The target was CspA, a bacterial cold shock protein.

Target sequence: MAIGTVKWFNPVKGFGFITPDEGGSDAFVHISAVERAGLSTLQEGQRVNYELQPGRNGKSSAENLSVSE

Starting nanobody, numbered sequentially along the chain: QVQLVESGGALVQPGGSLRLSCAASGRTFDIIIMRWYRQAPGKEREWVASILLILDWKLYEDSVKGRFTISRDDARNTVYLQMNSLKPEDTAVYYCAAEEGYSFYSKTYWGQGTQVTVSS

Folding the sequences together gives this model.
Amino acid sequence: MAIGTVKWFNPVKGFGFITPDEGGSDAFVHISAVERAGLSTLQEGQRVNYELQPGRNGKSSAENLSVSE
Amino acid sequence: QVQLVESGGALVQPGGSLRLSCAASGRTFDIIIMRWYRQAPGKEREWVASILLILDWKLYEDSVKGRFTISRDDARNTVYLQMNSLKPEDTAVYYCAAEEGYSFYSKTYWGQGTQVTVSS
């Protein structure tokens, strides 16, 4: 389980990135993960909990999102 | 900069098959999503399929599910659209697009299109 801050999210393009609290590379987030969390979009600066899923080419994505207070 | 070149468009009969290619060249490292769109004469361009290169996830518009398959060849920087069970309604210019992931305002790259005609 990770915590981070939404760096940006473009709902028209359907993706964005989260800056992890612990540092390291930004985590990719697809709109499908946002929709599964019951959200229509994410806002820059929004705090979220998420899980990292390994991707291809050394990249990772954020899954199982929830809003963090 | 990134250049996209589509190929493989042709005239085919209903029920036929085609495979379209979208070859990417240039600085492709930051491309994170590849998509196919189509535009029929007198209509707006519509989304057909996407592949999320990070996850190898494939997404399809409802009318093409089960008939079209998007795939990739990382060694050739090429994305394919295999189109089966073609219908006259699939007649269009097919475009590929690539999304960069730098920022909210990152560039979308477009190819010049390839014509697919499904006709008796």

All structures and binding effects described here are model predictions, and experiments might show something different.

Step 1 made two mutations in the nanobody's CDR3, S103L and T108D. Ser103 had only grazed the target's Trp8, and Thr108 its Lys13. The result was a large predicted loss of affinity relative to the starting design. The variant could not be placed reliably on CspA, and such faint original contacts did not explain the size of the drop.

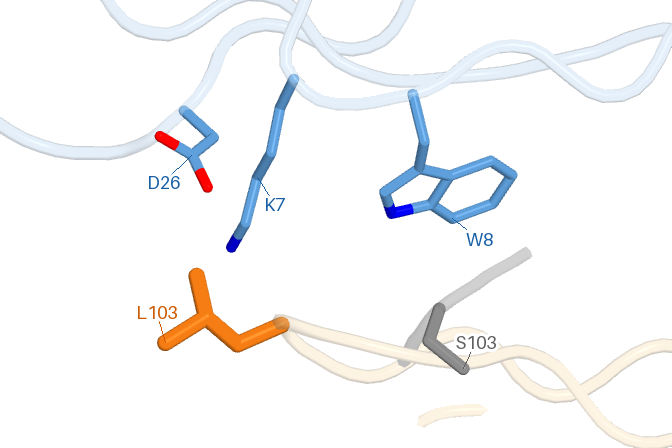
S103L is shown near target Lys7, Trp8 and Asp26, with the variant laid onto the earlier pose, the old side chain gray, the new one orange and target residues blue. Here and below, any dashes link polar atoms that lie close in one sampled model; some don't hold up in repeat predictions, and the text doesn't count them.

Step 2 combined I32S, L55Y, W57D and S103L. In the starting design, Ile32 of CDR1 lay against the target's Phe15, Phe17 and Phe28. In CDR2, Leu55 met target Ser61 and Trp57 met His30, while Ser103 brushed Trp8. Predicted binding was greatly reduced, and no dependable complex emerged. A small polar serine was probably a poor partner for three aromatic rings, though any of the four mutations could have contributed.

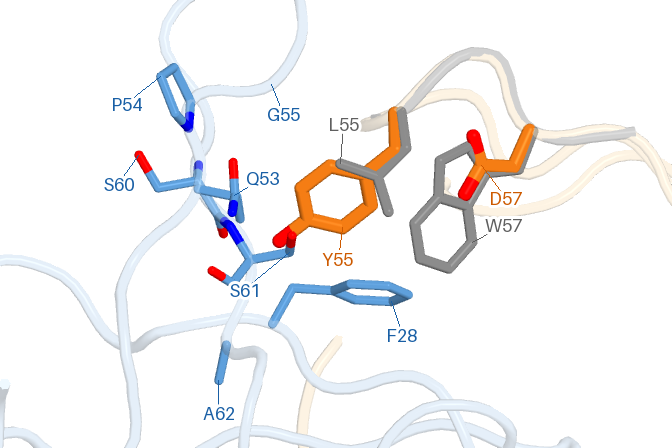
L55Y and W57D are overlaid on the earlier pose, among target residues including Phe28, Pro54 and Ser61.

Step 3 introduced L52D, L55T, W57K and F104K. Leu52 of CDR2 had rested on the target's Phe28 and His30, Leu55 on Ser61 and Trp57 on His30. Phe104 of CDR3 had lain along target Trp8, Phe9 and Asn10, with a backbone hydrogen bond to Asn10. This variant was expected to be a weaker binder, and its position was uncertain. Burying an aspartate against Phe28 was one plausible cost.

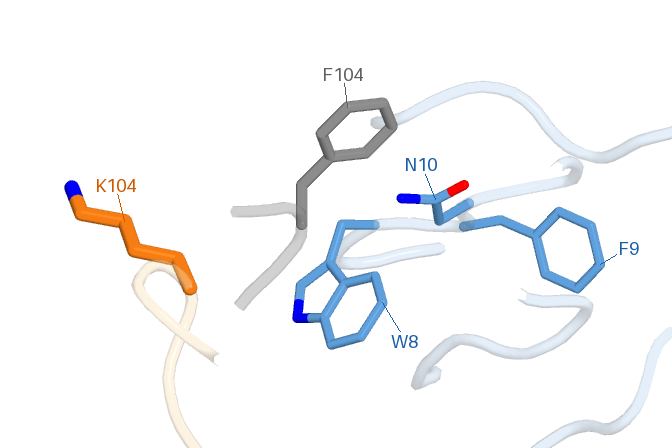
F104K is superimposed on the earlier pose beside target Trp8, Phe9 and Asn10.

Step 4 paired F29D in CDR1 with E99D in CDR3. Phe29 had made glancing contact with target Lys59, whereas Glu99 had leaned on the target's Lys13 and Phe15 and formed a salt bridge with that lysine. The pair was computed to be unfavorable, with no trustworthy geometry to inspect. Aspartate keeps the charge of glutamate but has less reach, which may have mattered, as may the loss of the ring at position 29.

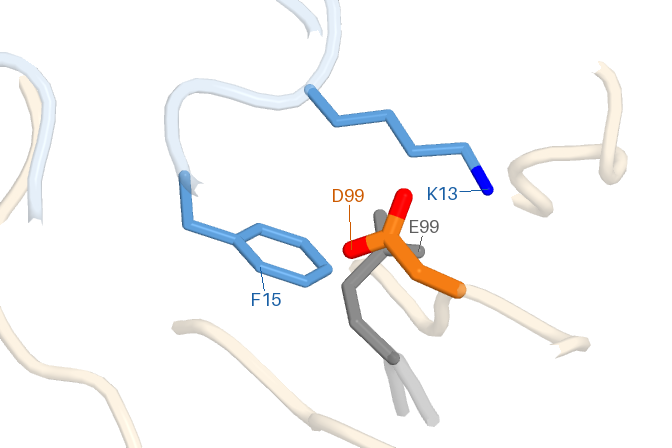
E99D is shown with target Lys13 and Phe15.

In step 5 the mutations were I32E, L53P, F104T and S106Y. Ile32 had sat on the target's three phenylalanines, Leu53 had skimmed its Arg56, Phe104 had covered its Trp8 to Asn10 stretch, and Ser106 had made a backbone hydrogen bond to its Lys13. The set was expected to reduce affinity sharply, and the new contacts could not be assigned. A carboxylate on the aromatic patch and a proline constraining CDR2 were both reasonable suspects.

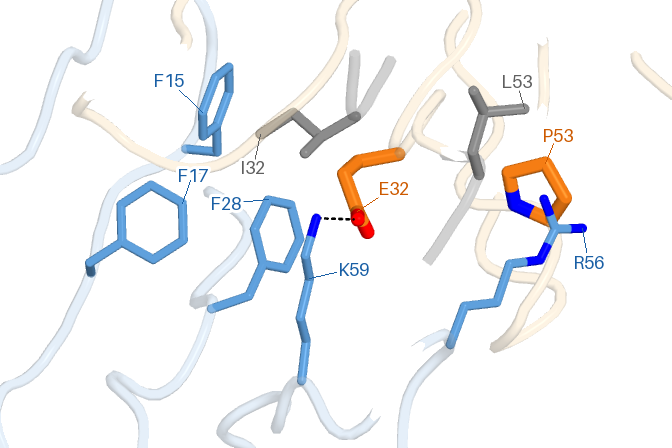
I32E and L53P appear with target Phe15, Phe17, Phe28, Arg56 and Lys59.

Step 6 was a single mutation, L52F, at the leucine that contacted the target's Phe28 and His30. Predicted binding was reduced, and the nanobody no longer had a well-defined placement. Since phenylalanine is also hydrophobic, the likely issue was shape: a larger, flat ring may not have fitted where the branched leucine did.

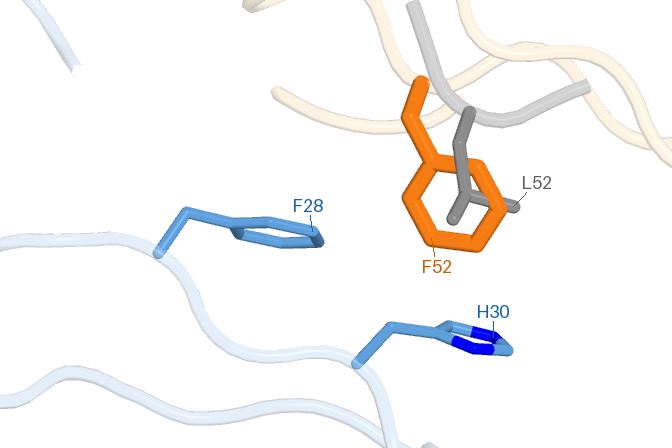
L52F is shown next to target Phe28 and His30.

Step 7 brought together R35L, D56Q, F104D and K107R. The binder's Arg35 had donated a hydrogen bond to the backbone of target Lys13, a residue that Lys107 touched only lightly. Asp56 had no consistent partner, and Phe104 lay against target Trp8, Phe9 and Asn10. A large predicted loss followed, without a credible bound structure. Leucine could not have kept the arginine's hydrogen bond, and aspartate offered little nonpolar surface to Trp8, but these effects could not be separated.

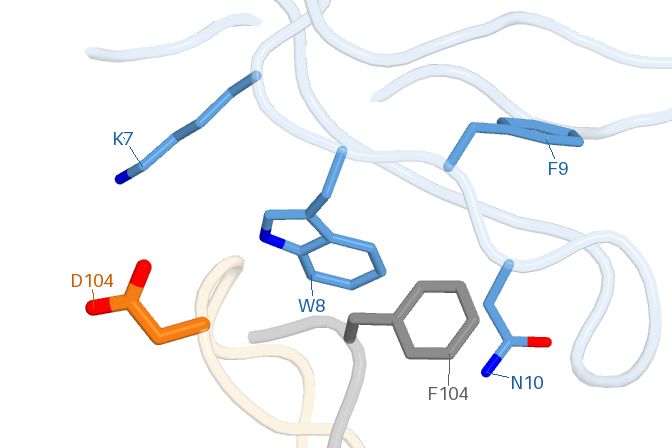
F104D is laid onto the earlier pose near target Lys7, Trp8, Phe9 and Asn10.

Step 8 tested L53K alone, at a CDR2 leucine in marginal contact with target Arg56. The variant was expected to be a much weaker binder, and its docking was unresolved. That small contact hardly accounted for the result. Repulsion from the arginine was possible, as was a role for the leucine in supporting its own loop.

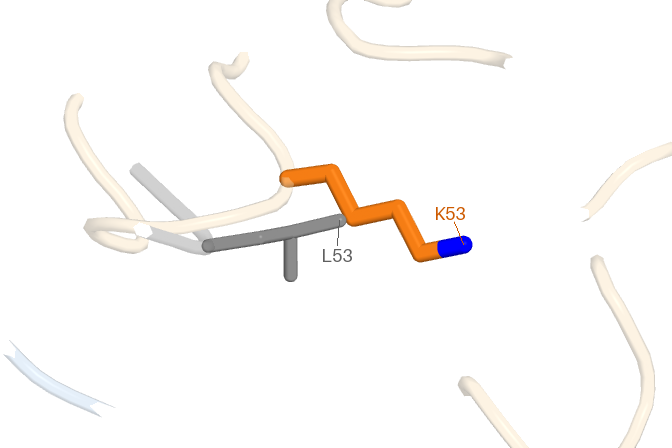
L53K is shown with no target residue close enough to be drawn.

Step 9 made R35Q, I54Y, E99Q and F104Y. Arg35 and Glu99 had both held the target's Lys13, and Phe104 had lain along its Trp8 to Asn10 segment. Ile54 of CDR2 had nestled against target Phe28 and Lys59, with a hydrogen bond between its backbone and that of Arg56. The combination was computed to be unfavorable and gave no reliable arrangement. Neutral Gln99 could not form a salt bridge, which perhaps added to the difficulty of fitting a tyrosine at position 54.

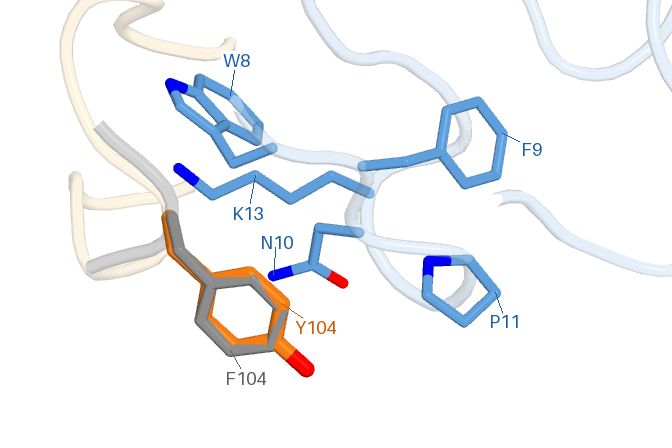
F104Y appears with target Trp8, Phe9, Asn10, Pro11 and Lys13.

Step 10 reversed one charge with R35D, at the arginine bonded to the backbone of target Lys13. This was expected to reduce affinity greatly, and the binding mode became uncertain. An acid might seem a natural partner for lysine, but the original contact was with the main chain. Aspartate presumably lacked both the length and the hydrogen bond donor to replace it.

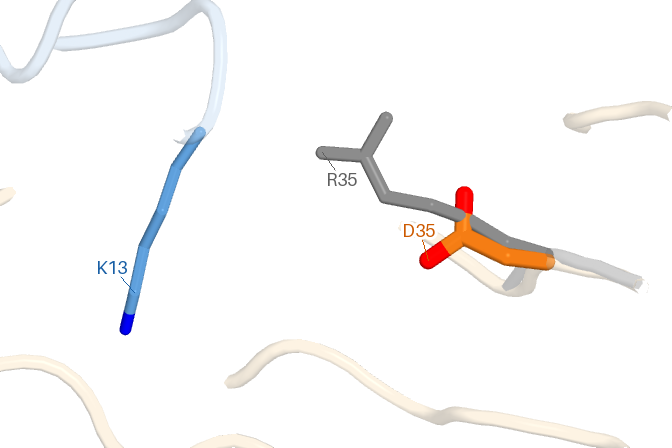
R35D is overlaid on the earlier pose beside target Lys13.

Step 11, again made from the starting design, combined I32V and L55Q. Ile32 had contacted the target's Phe15, Phe17 and Phe28, and Leu55 its Ser61. Predicted binding was greatly improved, making this the best design so far, and both mutations were carried forward.

Val32 kept Phe15 and Phe28 but let go of Phe17, while Gln55 reached Phe28 as well as Ser61. The binder's Phe29 gained a backbone hydrogen bond to target Lys59, Ile54 picked up target Ser60, and Ile33 met Phe28 as Leu52 left it. The two loops seemed to have settled more comfortably around Phe28, although neither mutation could be credited alone.

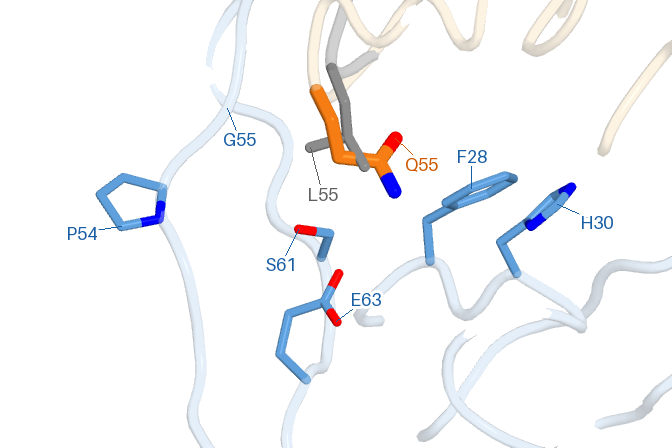
L55Q is shown among target residues including Phe28, His30 and Ser61.

Step 12 added L59T and G101Y to that design. The binder's Leu59 had just reached target His30, and Gly101 in CDR3 had hovered at the edge of the target's Trp8, Phe15 and Phe17. The pair was computed to be strongly unfavorable, leaving no convincing complex. There may have been no room for a tyrosine over those rings, or the loop may have needed glycine's backbone freedom.

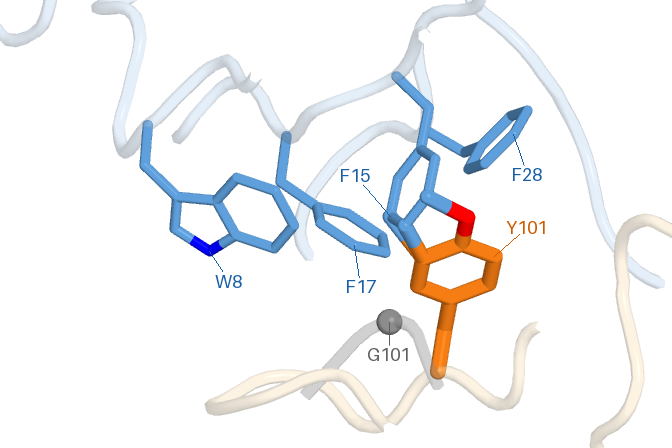
G101Y appears with target Trp8, Phe15, Phe17 and Phe28.

Step 13 comprised I54Q, S103I, F104I and S106Y. Ile54 had been in contact with the target's Phe28, Lys59 and Ser60 and the backbone of Arg56. In CDR3, Ser103 had grazed target Trp8, Phe104 had spanned Trp8 to Asn10, and Ser106 had bonded to Lys13. The predicted loss was large, and no new contacts could be read with confidence. Added polarity beside Phe28 or crowding near Lys13 might have been responsible.

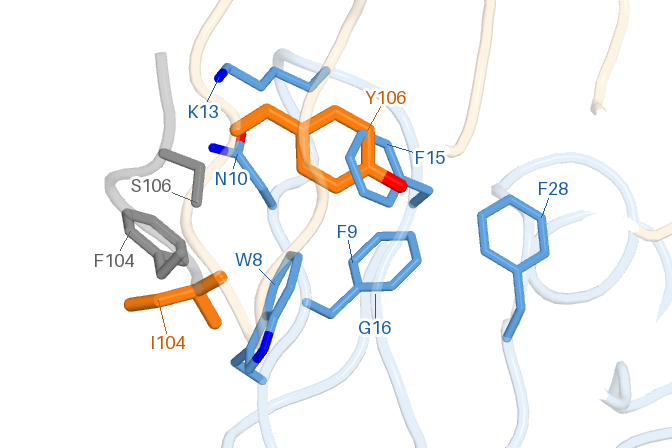
F104I and S106Y are superimposed on the earlier pose, near target residues including Trp8, Asn10, Lys13 and Phe15.

Step 14 tried L52Q, D56Q, E99W and F104S. In the best design so far, Leu52 rested on target His30, and the binder's Asp56 now formed a salt bridge with the target's Arg56. Glu99 still engaged target Lys13 and Phe15, and Phe104 the Trp8 segment. Predicted binding was much reduced, with no settled orientation. Removing the acidic partners of two salt bridges was a likely cost, though the other mutations may have shared in it.

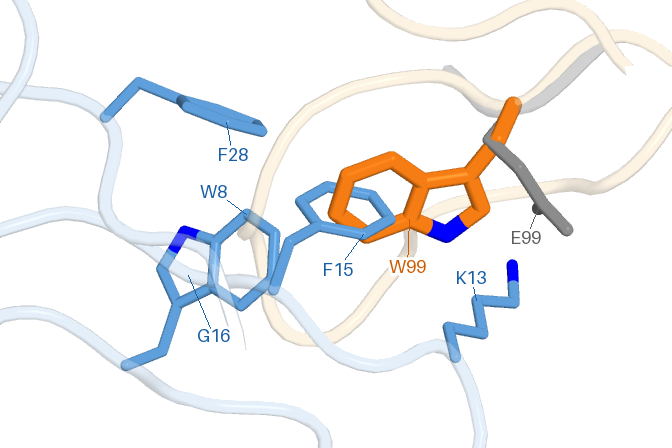
E99W is laid onto the earlier pose with target residues including Trp8, Lys13, Phe15 and Phe28.

Step 15 made two CDR2 mutations, I54E and L59N. Ile54 had fitted against the target's Phe28, Lys59 and Ser60, while the binder's Leu59 was only loosely associated with target His30. This was expected to be a far weaker binder, and it could not be positioned securely. Despite the target's nearby Arg56 and Lys59, position 54 may have needed nonpolar contact more than a complementary charge, although L59N was not ruled out.

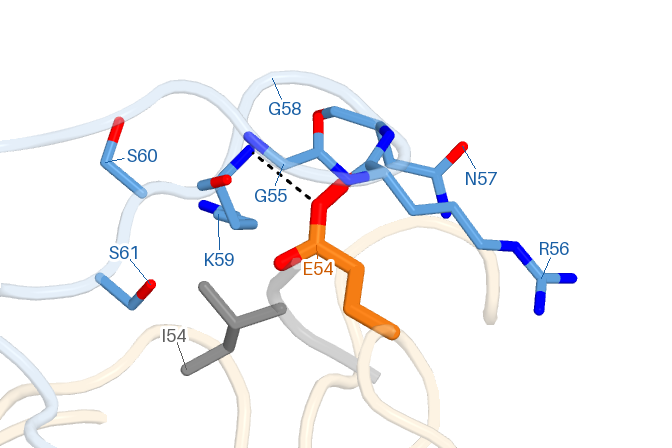
I54E is shown beside the target segment from Gly55 to Ser61, including Arg56 and Lys59.

Step 16 changed one CDR3 residue, Y102R, where the tyrosine had made slight contact with target Trp8. The mutation was expected to enhance affinity and was kept in the best design so far. Arg102 touched Trp8 just as lightly, and a hydrogen bond that the binder's Thr108 had been making to target Lys13 disappeared. The contacts therefore did not explain the predicted gain.

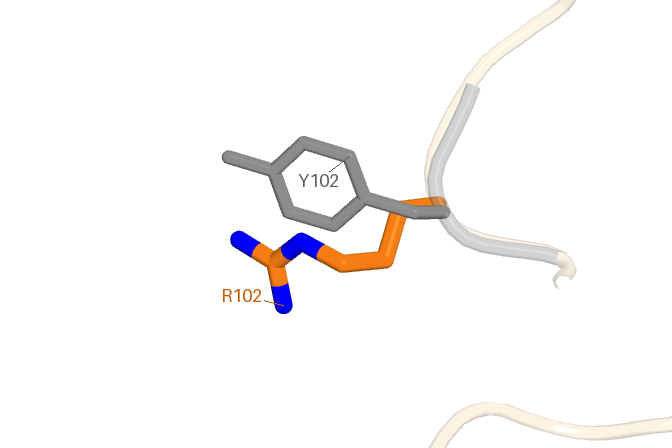
Y102R is shown without target residues, none being near enough to draw.

Step 17 introduced Q55T, W57E, F104K and K107P. Gln55 had lain against the target's Phe28 and Ser61, and Trp57 by now rested on its Ser32. Phe104 covered target Trp8 to Asn10, and Lys107 brushed Lys13. Predicted binding was improved, and all four mutations were carried forward.

Glu57 formed a hydrogen bond with target Ser32 and a salt bridge with Arg36. Lys104 retained the Trp8 contact and the backbone bond to Asn10, and added a salt bridge with target Glu44. Thr55 and Pro107 made only faint contacts, Thr108 recovered its bond to Lys13, and Ile54 lost Ser60. The new charge pairs were the likeliest explanation, but no mutation was isolated. Thr55 and Lys104 had also been present in the predicted loss of step 3, so their surroundings evidently mattered.

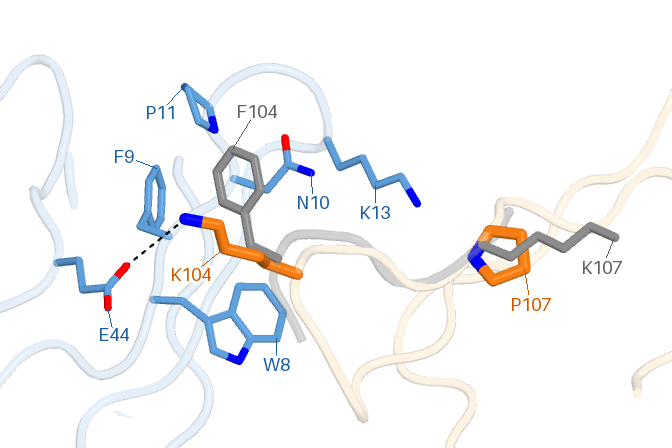
F104K and K107P appear with target residues including Trp8, Asn10, Lys13 and Glu44.

Step 18 combined F29S, K58P, E99D and E100D. Phe29 had leaned on target Lys59 and made a backbone hydrogen bond to it, while Lys58 had no persistent partner. Glu99 had engaged the target's Lys13 and Phe15, and Glu100 had skimmed Phe15. The set was computed to be unfavorable and was not kept.

Ser29 preserved the backbone bond but lost the packing, Asp99 and Asp100 kept their predecessors' contacts, and Pro58 still had no regular partner. Elsewhere, Glu57 lost its bonds to target Ser32 and Arg36, and Lys104 its salt bridge to Glu44. The proline may have displaced neighboring Glu57, and the shorter acids may have shifted CDR3.

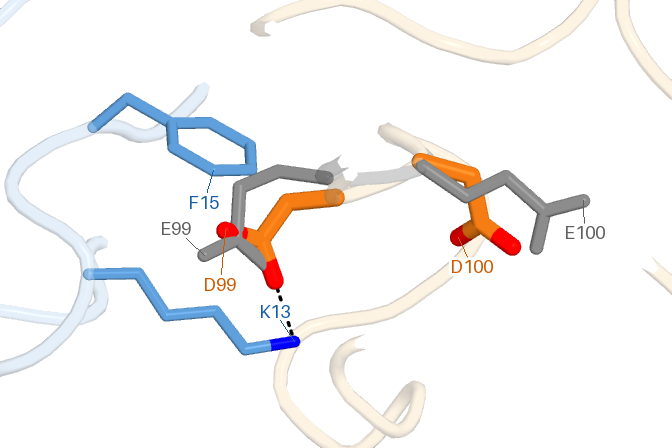
E99D and E100D are shown with target Lys13 and Phe15.

The best design overall came from step 17 and was expected to be a much stronger binder than the start. It carried I32V, L55T, W57E, Y102R, F104K and K107P, and its interface was predicted with confidence.

Final sequence: QVQLVESGGALVQPGGSLRLSCAASGRTFDIVIMRWYRQAPGKEREWVASILLITDEKLYEDSVKGRFTISRDDARNTVYLQMNSLKPEDTAVYYCAAEEGRSKYSPTYWGQGTQVTVSS

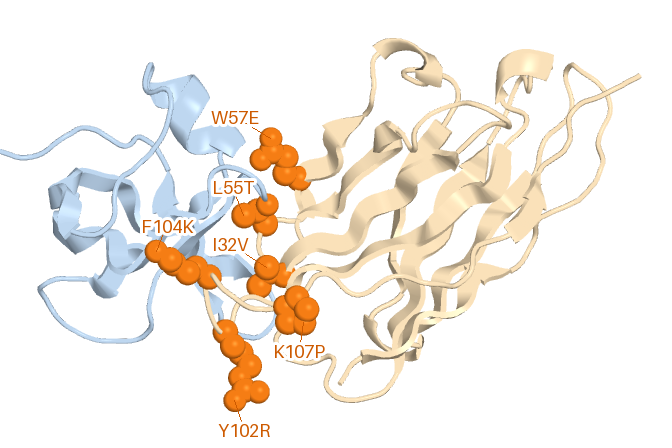
The whole final complex is shown with CspA pale blue, the nanobody pale orange and the side chains that differ from the start as orange spheres.

Taken together, the predictions favored modest aliphatic side chains over CspA's exposed rings: the binder's Val32 and Ile33 on Phe15 and Phe28, Leu52 on His30, and Ile54 on Phe28 and Lys59, with Phe29 also against that lysine. Polar contacts surrounded this core. Target Lys13 was held by a long hydrogen bond donor at binder position 35, an acid at 99, and hydrogen bonds from Ser106 and Thr108. The favored design also matched charges, with Glu57 facing target Arg36, framework Asp74 facing Arg56, and Lys104 lying on Trp8 while reaching Glu44.

Single mutations argued against an acid at binder position 35, phenylalanine at 52 and lysine at 53, and in favor of arginine over tyrosine at 102. Less certainly, since the mutations came in groups, the predictions disfavored polar or charged residues at 32, 52 and 54, bulky rings at 99, 101 and 106, and proline at 53 or 58.